The target is a DUF6504 domain-containing protein from Chloroflexota.

Target sequence, possibly a single domain of the protein: MTRLLQPAERITVDLEDGAPVRFVWRGRDHRVLYLVNRWRADAEWWRVRQWREHYKLITDSGLLLVIYYDLSREAWYVQQVYD

Starting antibody Fv, numbered sequentially along each chain: VH: EVQLVESGGGLVQPGGSLRLSCAASGYDFSRYGLHWVRQAPGKGLEWVGYNVALIDYINYNEKFKGRFTISSDKSKNTAYLQMNSLRAEDTAVYYCSRSSRGSHFKYWGQGTLVTVSS VL: DIQMTQSPSSLSASVGDRVTITCRASQAIDNFLAWYQQKPGKAPKLLIYSASWLQTGVPSRFSGSGSGTDFTLTISSLQPEDFATYYCQETESTPTTFGQGTKVEIK

All structures here, and all judgments of whether a change helps, harms or preserves binding, are computed rather than measured.

Here's my read on heavy L54I with light F32E: going by the prediction, probably a large loss in affinity. In the starting design, which serves as the reference, heavy L54 rests against target W51, and light F32 lies across target R10, I11 and T12. The variant cannot be placed reliably on the target. Trading an aromatic ring for a carboxylate may be costly even near an arginine, but the two replacements cannot be judged separately.

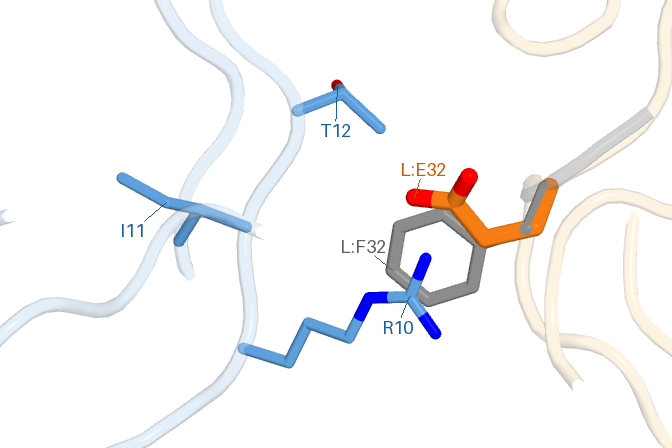
Light F32E, overlaid on the reference pose by target R10, I11 and T12, with the old side chain gray, the new one orange and target residues blue. The close-ups each come from a single predicted structure, whose polar contacts are dashed; a bond that most other predictions lack is treated as absent in the text.

Heavy G33Y with heavy Y50F leaves the binder's predicted hold far looser than the reference's. The backbone of heavy G33 ordinarily hydrogen-bonds to target E74, while heavy Y50 leans on that glutamate and bonds to the backbone of target S72. No dependable pose emerges. Crowding from the new tyrosine, loss of the old tyrosine's hydroxyl, or both could be responsible.

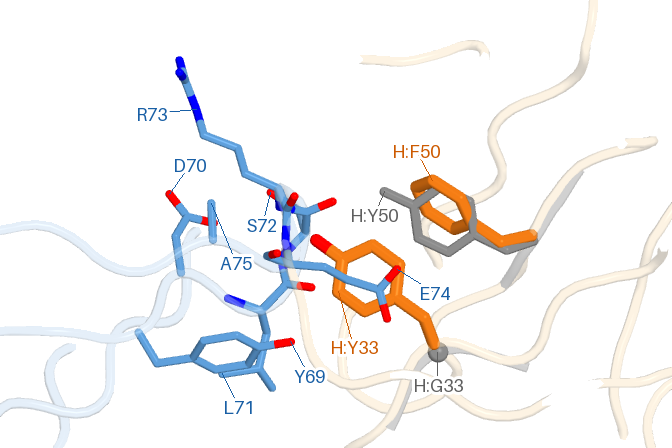
Heavy G33Y and Y50F, overlaid on the reference pose beside target Y69 through A75.

Following light F32L, the binder is expected to bind far more weakly, and its position on the target becomes uncertain. Leucine keeps the site hydrophobic, but its branched shape apparently cannot stand in for a flat ring against target R10, I11 and T12.

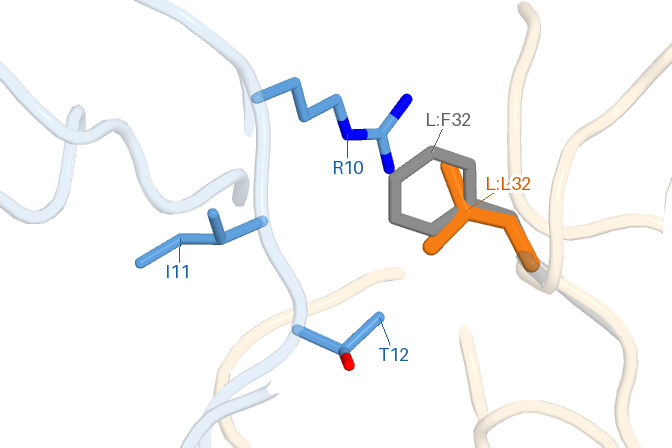
Light F32L, overlaid on the reference pose beside target R10, I11 and T12.

Per the model, light F32M probably lowers affinity sharply. Methionine is longer and more flexible than leucine, yet it too yields no trustworthy pose. This suggests that the target's R10 to T12 stretch needs the breadth or rigidity of phenylalanine.

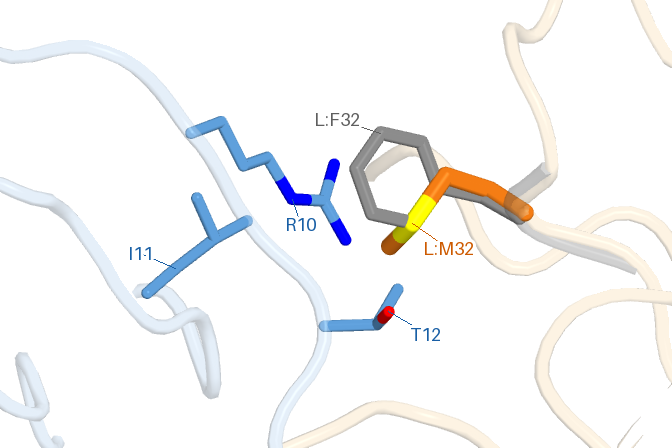
Light F32M, overlaid on the reference pose beside target R10, I11 and T12.

My read on heavy R31L is a predicted gain in affinity, and this variant becomes the reference. The arginine forms a salt bridge with target E53 but also sits near the positive charge of target R40. Leucine has neither interaction and only grazes target L71, while light S50 gains a hydrogen bond to target T12. Relief from repulsion plausibly outweighs the lost bridge, especially as heavy R101 still pairs with target E53.

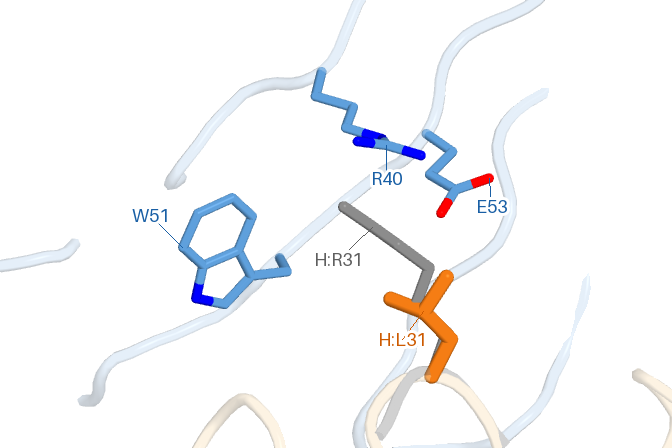
Heavy R31L with target R40, W51 and E53.

Light E92Y with light P95S leaves the modelled hold about as it was, so neither is carried forward. Light position 92 bonds to target R10 through its backbone, which tyrosine also does, and light position 95 has no lasting contact in either form. Light T94 comes to rest on target R73, perhaps offsetting the hydrogen bonds lost from heavy S103 to target E74 and from light S50 to target T12.

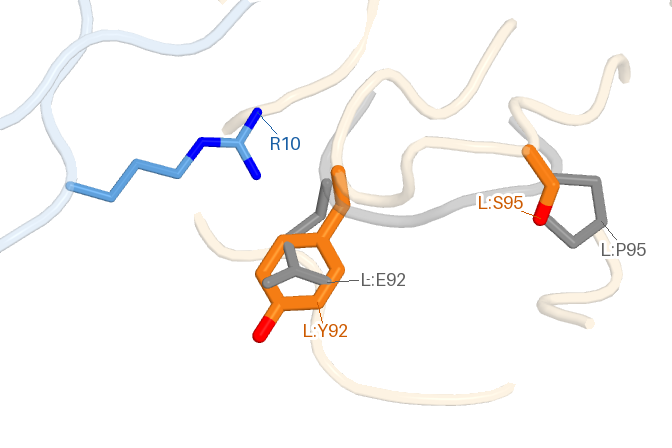
Light E92Y and P95S with target R10.

Following heavy L54K, the binder is predicted to bind more strongly, making this the new reference. Lysine keeps leucine's contact with target W51, reaches target L71 as well, and hydrogen-bonds through its backbone to target R49. Light S50 loses its bond to target T12. The benefit probably comes from lysine's long hydrocarbon stem and backbone placement, since its charge finds no salt-bridge partner.

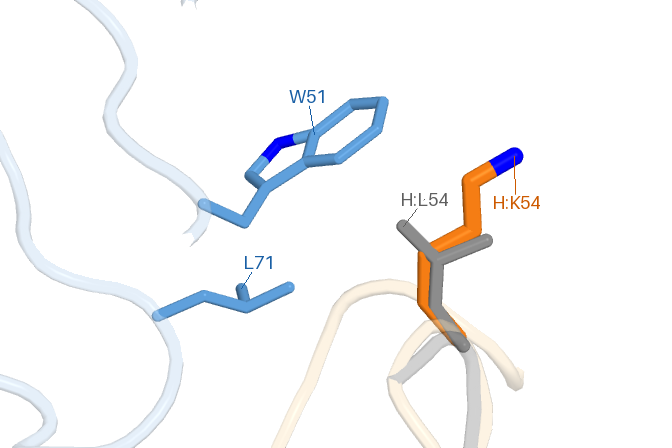
Heavy L54K with target W51 and L71.

Per the model, heavy S103R probably does not alter affinity, and the reference stands. Serine hydrogen-bonds to the backbone of target E74. Arginine instead bonds to the backbone of target R73 and forms a salt bridge with target E74, while light E92 gains one with target R10. Charge pairs often repay little more than the cost of shedding water, which may be the case here.

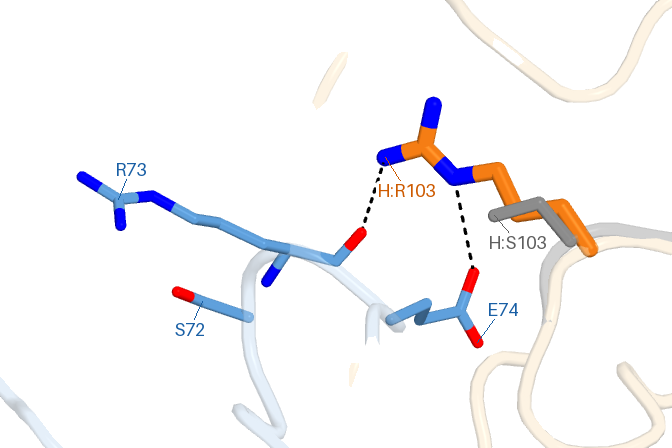
Heavy S103R with target S72, R73 and E74.

Here's my read on heavy S103E: probably no real difference in computed affinity. Glutamate gives up serine's bond to the target E74 backbone and merely brushes target R10, R73 and E74, while light S50 regains its bond to target T12. The position seems to tolerate either charge, and the reference keeps serine.

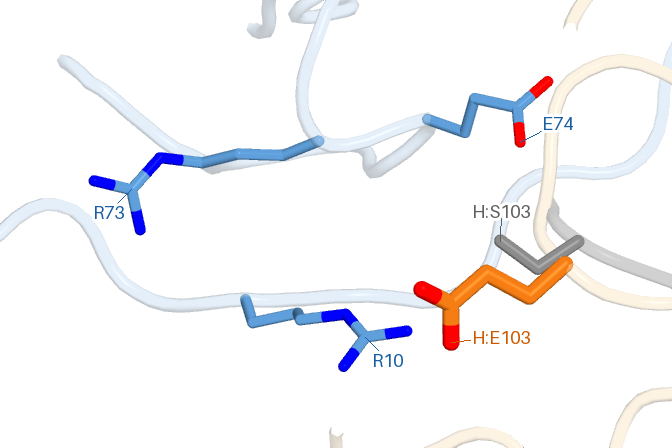
Heavy S103E with target R10, R73 and E74.

Heavy G33L leaves the predicted hold looser than the reference's. Glycine's backbone bond to target E74 disappears and the binder adopts a different pose, with the new leucine skimming target L33, I58, T59, D60 and G62. The likely reading, consistent with the earlier variant containing heavy G33Y, is that the original pose has no room for a bulky side chain here.

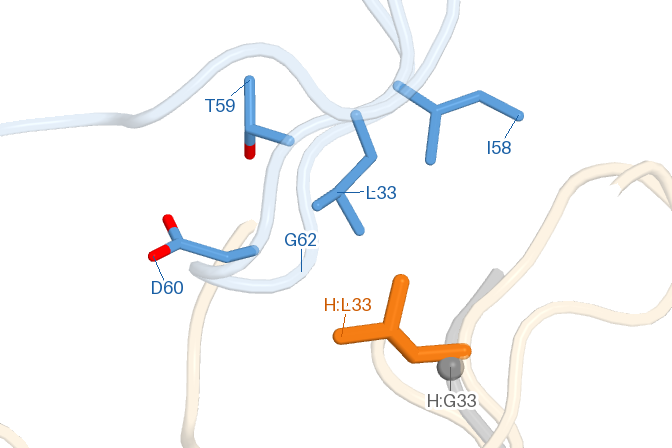
Heavy G33L with target L33, I58, T59, D60 and G62, the reference binder overlaid on the variant's pose.

Following heavy R101L, the binder is expected to bind more weakly. Leucine preserves arginine's packing against target L15 and Y69 and its backbone bond to target W76, but cannot form the salt bridge with target E53. That bridge therefore appears valuable, and a regained bond from light S50 to target T12 does not make up the difference.

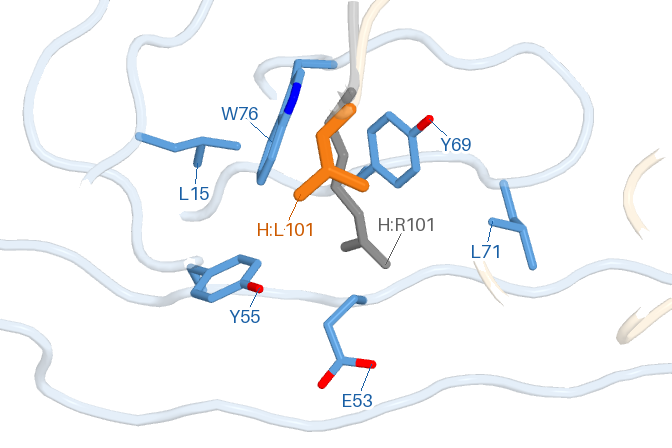
Heavy R101L with target L15, E53, Y69 and W76.

According to the model, heavy S99H probably lowers affinity by a wide margin. Serine's small hydroxyl group hydrogen-bonds to target E74, and with histidine the binder has no well-defined placement. Heavy G33, H35 and Y50 also gather around that glutamate, so an imidazole ring may simply be too large.

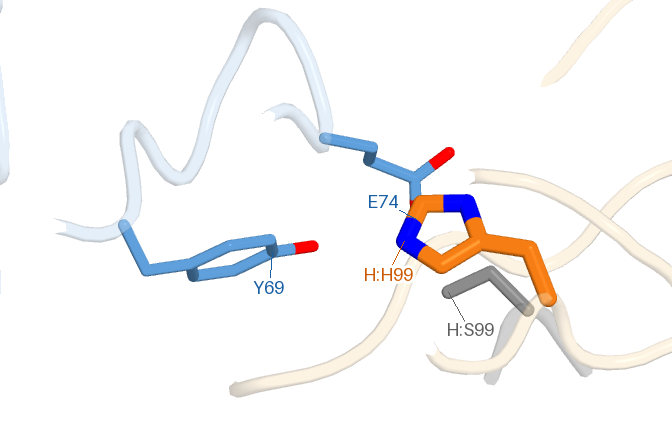
Heavy S99H, overlaid on the reference pose beside target Y69 and E74.

My read on heavy S103G with light N31D is a large predicted loss in affinity. In the reference, heavy S103 bonds to the target E74 backbone and light N31 to target T12, but the variant offers no reliable pose to compare. Glycine removes a hydroxyl and may loosen its loop, while aspartate replaces a hydrogen-bond donor with a negative charge. Either could contribute.

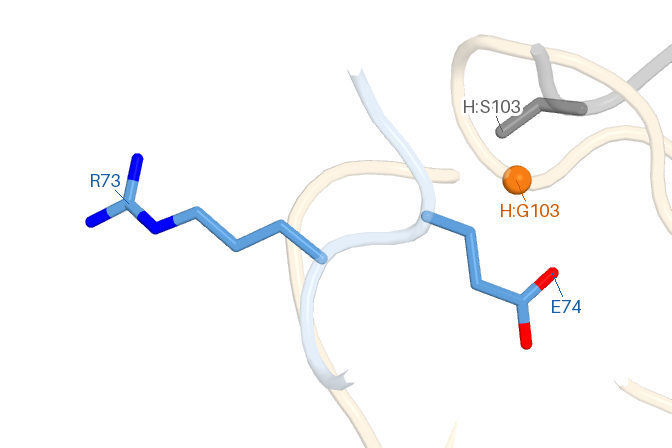
Heavy S103G with target R73 and E74.

Heavy S103R with light E92Y leaves the computed hold tighter, and both enter the reference. Arginine again exchanges serine's contact for a bond to the target R73 backbone and a salt bridge with target E74. Tyrosine keeps the backbone bond to target R10, and light S50 bonds to target T12. Heavy S103R is neutral alone, as is light E92Y alongside light P95S on an earlier reference. The gain may thus depend on the combination, though the contacts do not show why.

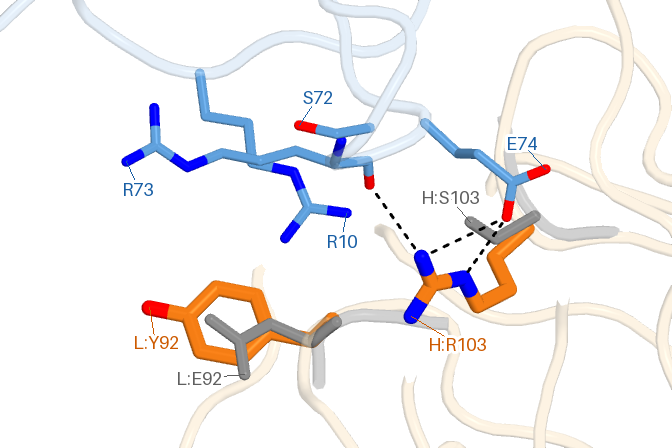
Heavy S103R and light E92Y with target R10, S72, R73 and E74.

Following heavy G102A, the binder is predicted to bind far more weakly. Glycine lies just within reach of target Y69 and E74, and alanine of the latter only. Heavy R103 gains packing against target E74, but light N31 and S50 lose their bonds to target T12. These shifts hardly explain so large a drop, and the loop may need a backbone shape that favors glycine.

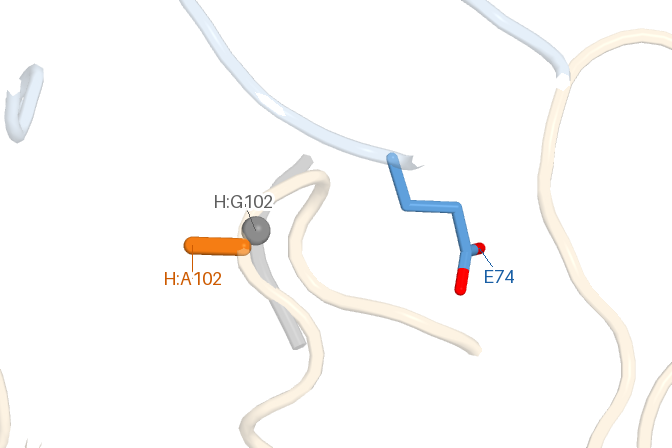
Heavy G102A with target E74.

Per the model, heavy Y50I with heavy I55T probably lowers affinity steeply, and no credible pose results. In the reference, heavy Y50 bonds to the target S72 backbone and lies against target E74, while heavy I55 contacts target R49, L71 and S72. Losing tyrosine's ring and hydroxyl is a plausible cause, but this variant does not isolate it.

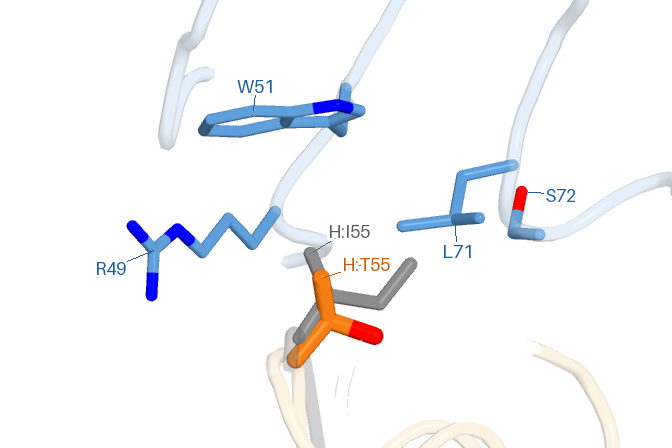
Heavy I55T, overlaid on the reference pose beside target R49, W51, L71 and S72.

Here's my read on heavy R101F: probably a loss in modelled affinity. Phenylalanine still meets target L15 but forfeits the packing on target Y69, the salt bridge with target E53 and the backbone bond to target W76. Heavy K54 also comes away from target L71. As with leucine, hydrophobic bulk seems a poor substitute for arginine's long stem and charged tip.

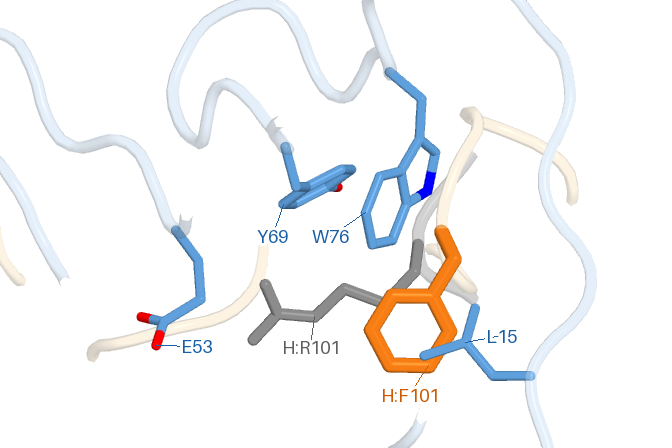
Heavy R101F with target L15, E53, Y69 and W76.

Heavy I55T on its own leaves the predicted hold tighter and is carried forward. Threonine stays against target R49, gives up target L71, and turns isoleucine's nonpolar contact with target S72 into a hydrogen bond, a likely source of the gain. Light N31 also settles against target V24, while heavy R103 loses its salt bridge with target E74 and sits near the like charge of target R10. The earlier paired loss now points to heavy Y50I, alone or in combination with the threonine.

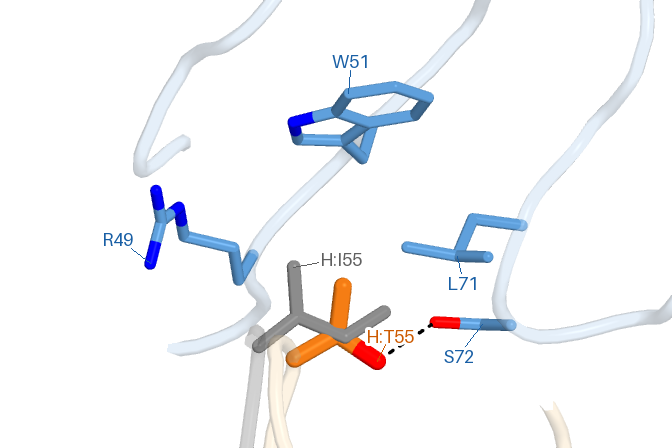
Heavy I55T with target R49, W51, L71 and S72.

The best design overall carries heavy R31L, L54K, I55T and S103R with light E92Y. It is predicted to bind far better than the starting design, and its interface is modelled with confidence.

Final design: VH: EVQLVESGGGLVQPGGSLRLSCAASGYDFSLYGLHWVRQAPGKGLEWVGYNVAKTDYINYNEKFKGRFTISSDKSKNTAYLQMNSLRAEDTAVYYCSRSSRGRHFKYWGQGTLVTVSS VL: DIQMTQSPSSLSASVGDRVTITCRASQAIDNFLAWYQQKPGKAPKLLIYSASWLQTGVPSRFSGSGSGTDFTLTISSLQPEDFATYYCQETYSTPTTFGQGTKVEIK

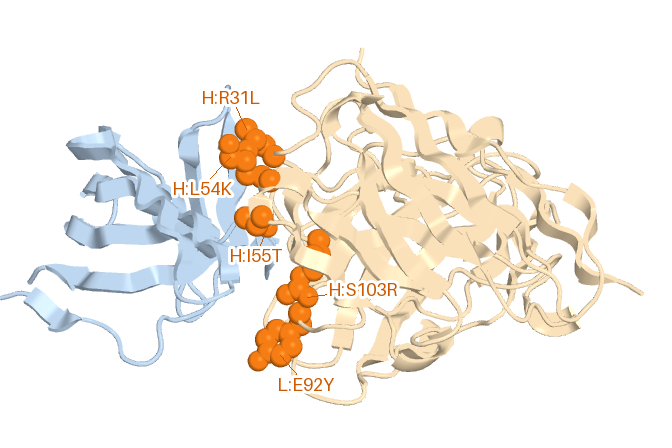
The whole final complex, with the target pale blue, the binder pale orange and the side chains that differ from the start as orange spheres.

The predictions favor a binder that fits closely around target E74, with hydrogen bonds from heavy H35, S99 and the G33 backbone, and the ring of heavy Y50 alongside. Heavy positions 33, 99 and 102 do best kept small, and even alanine at 102 is costly. Heavy 101 prefers arginine, which packs against target L15 and Y69 while pairing with target E53.

On the light chain, the predictions favor phenylalanine at 32 against target R10 to T12, over leucine or methionine. Light W53 spreads across target T12 to D14 and R22 to V24, though no variant tests it. Toward target W51, L71 and S72, the preferred side chains are an uncharged leucine at heavy 31, a long lysine at heavy 54 and a hydrogen-bonding threonine at heavy 55. Heavy 103 accepts either charge, with arginine helping only when joined by light Y92. The main things to avoid are added bulk at the small positions around target E74, loss of the charge at heavy 101, and removal of the ring at light 32 or, probably, heavy 50.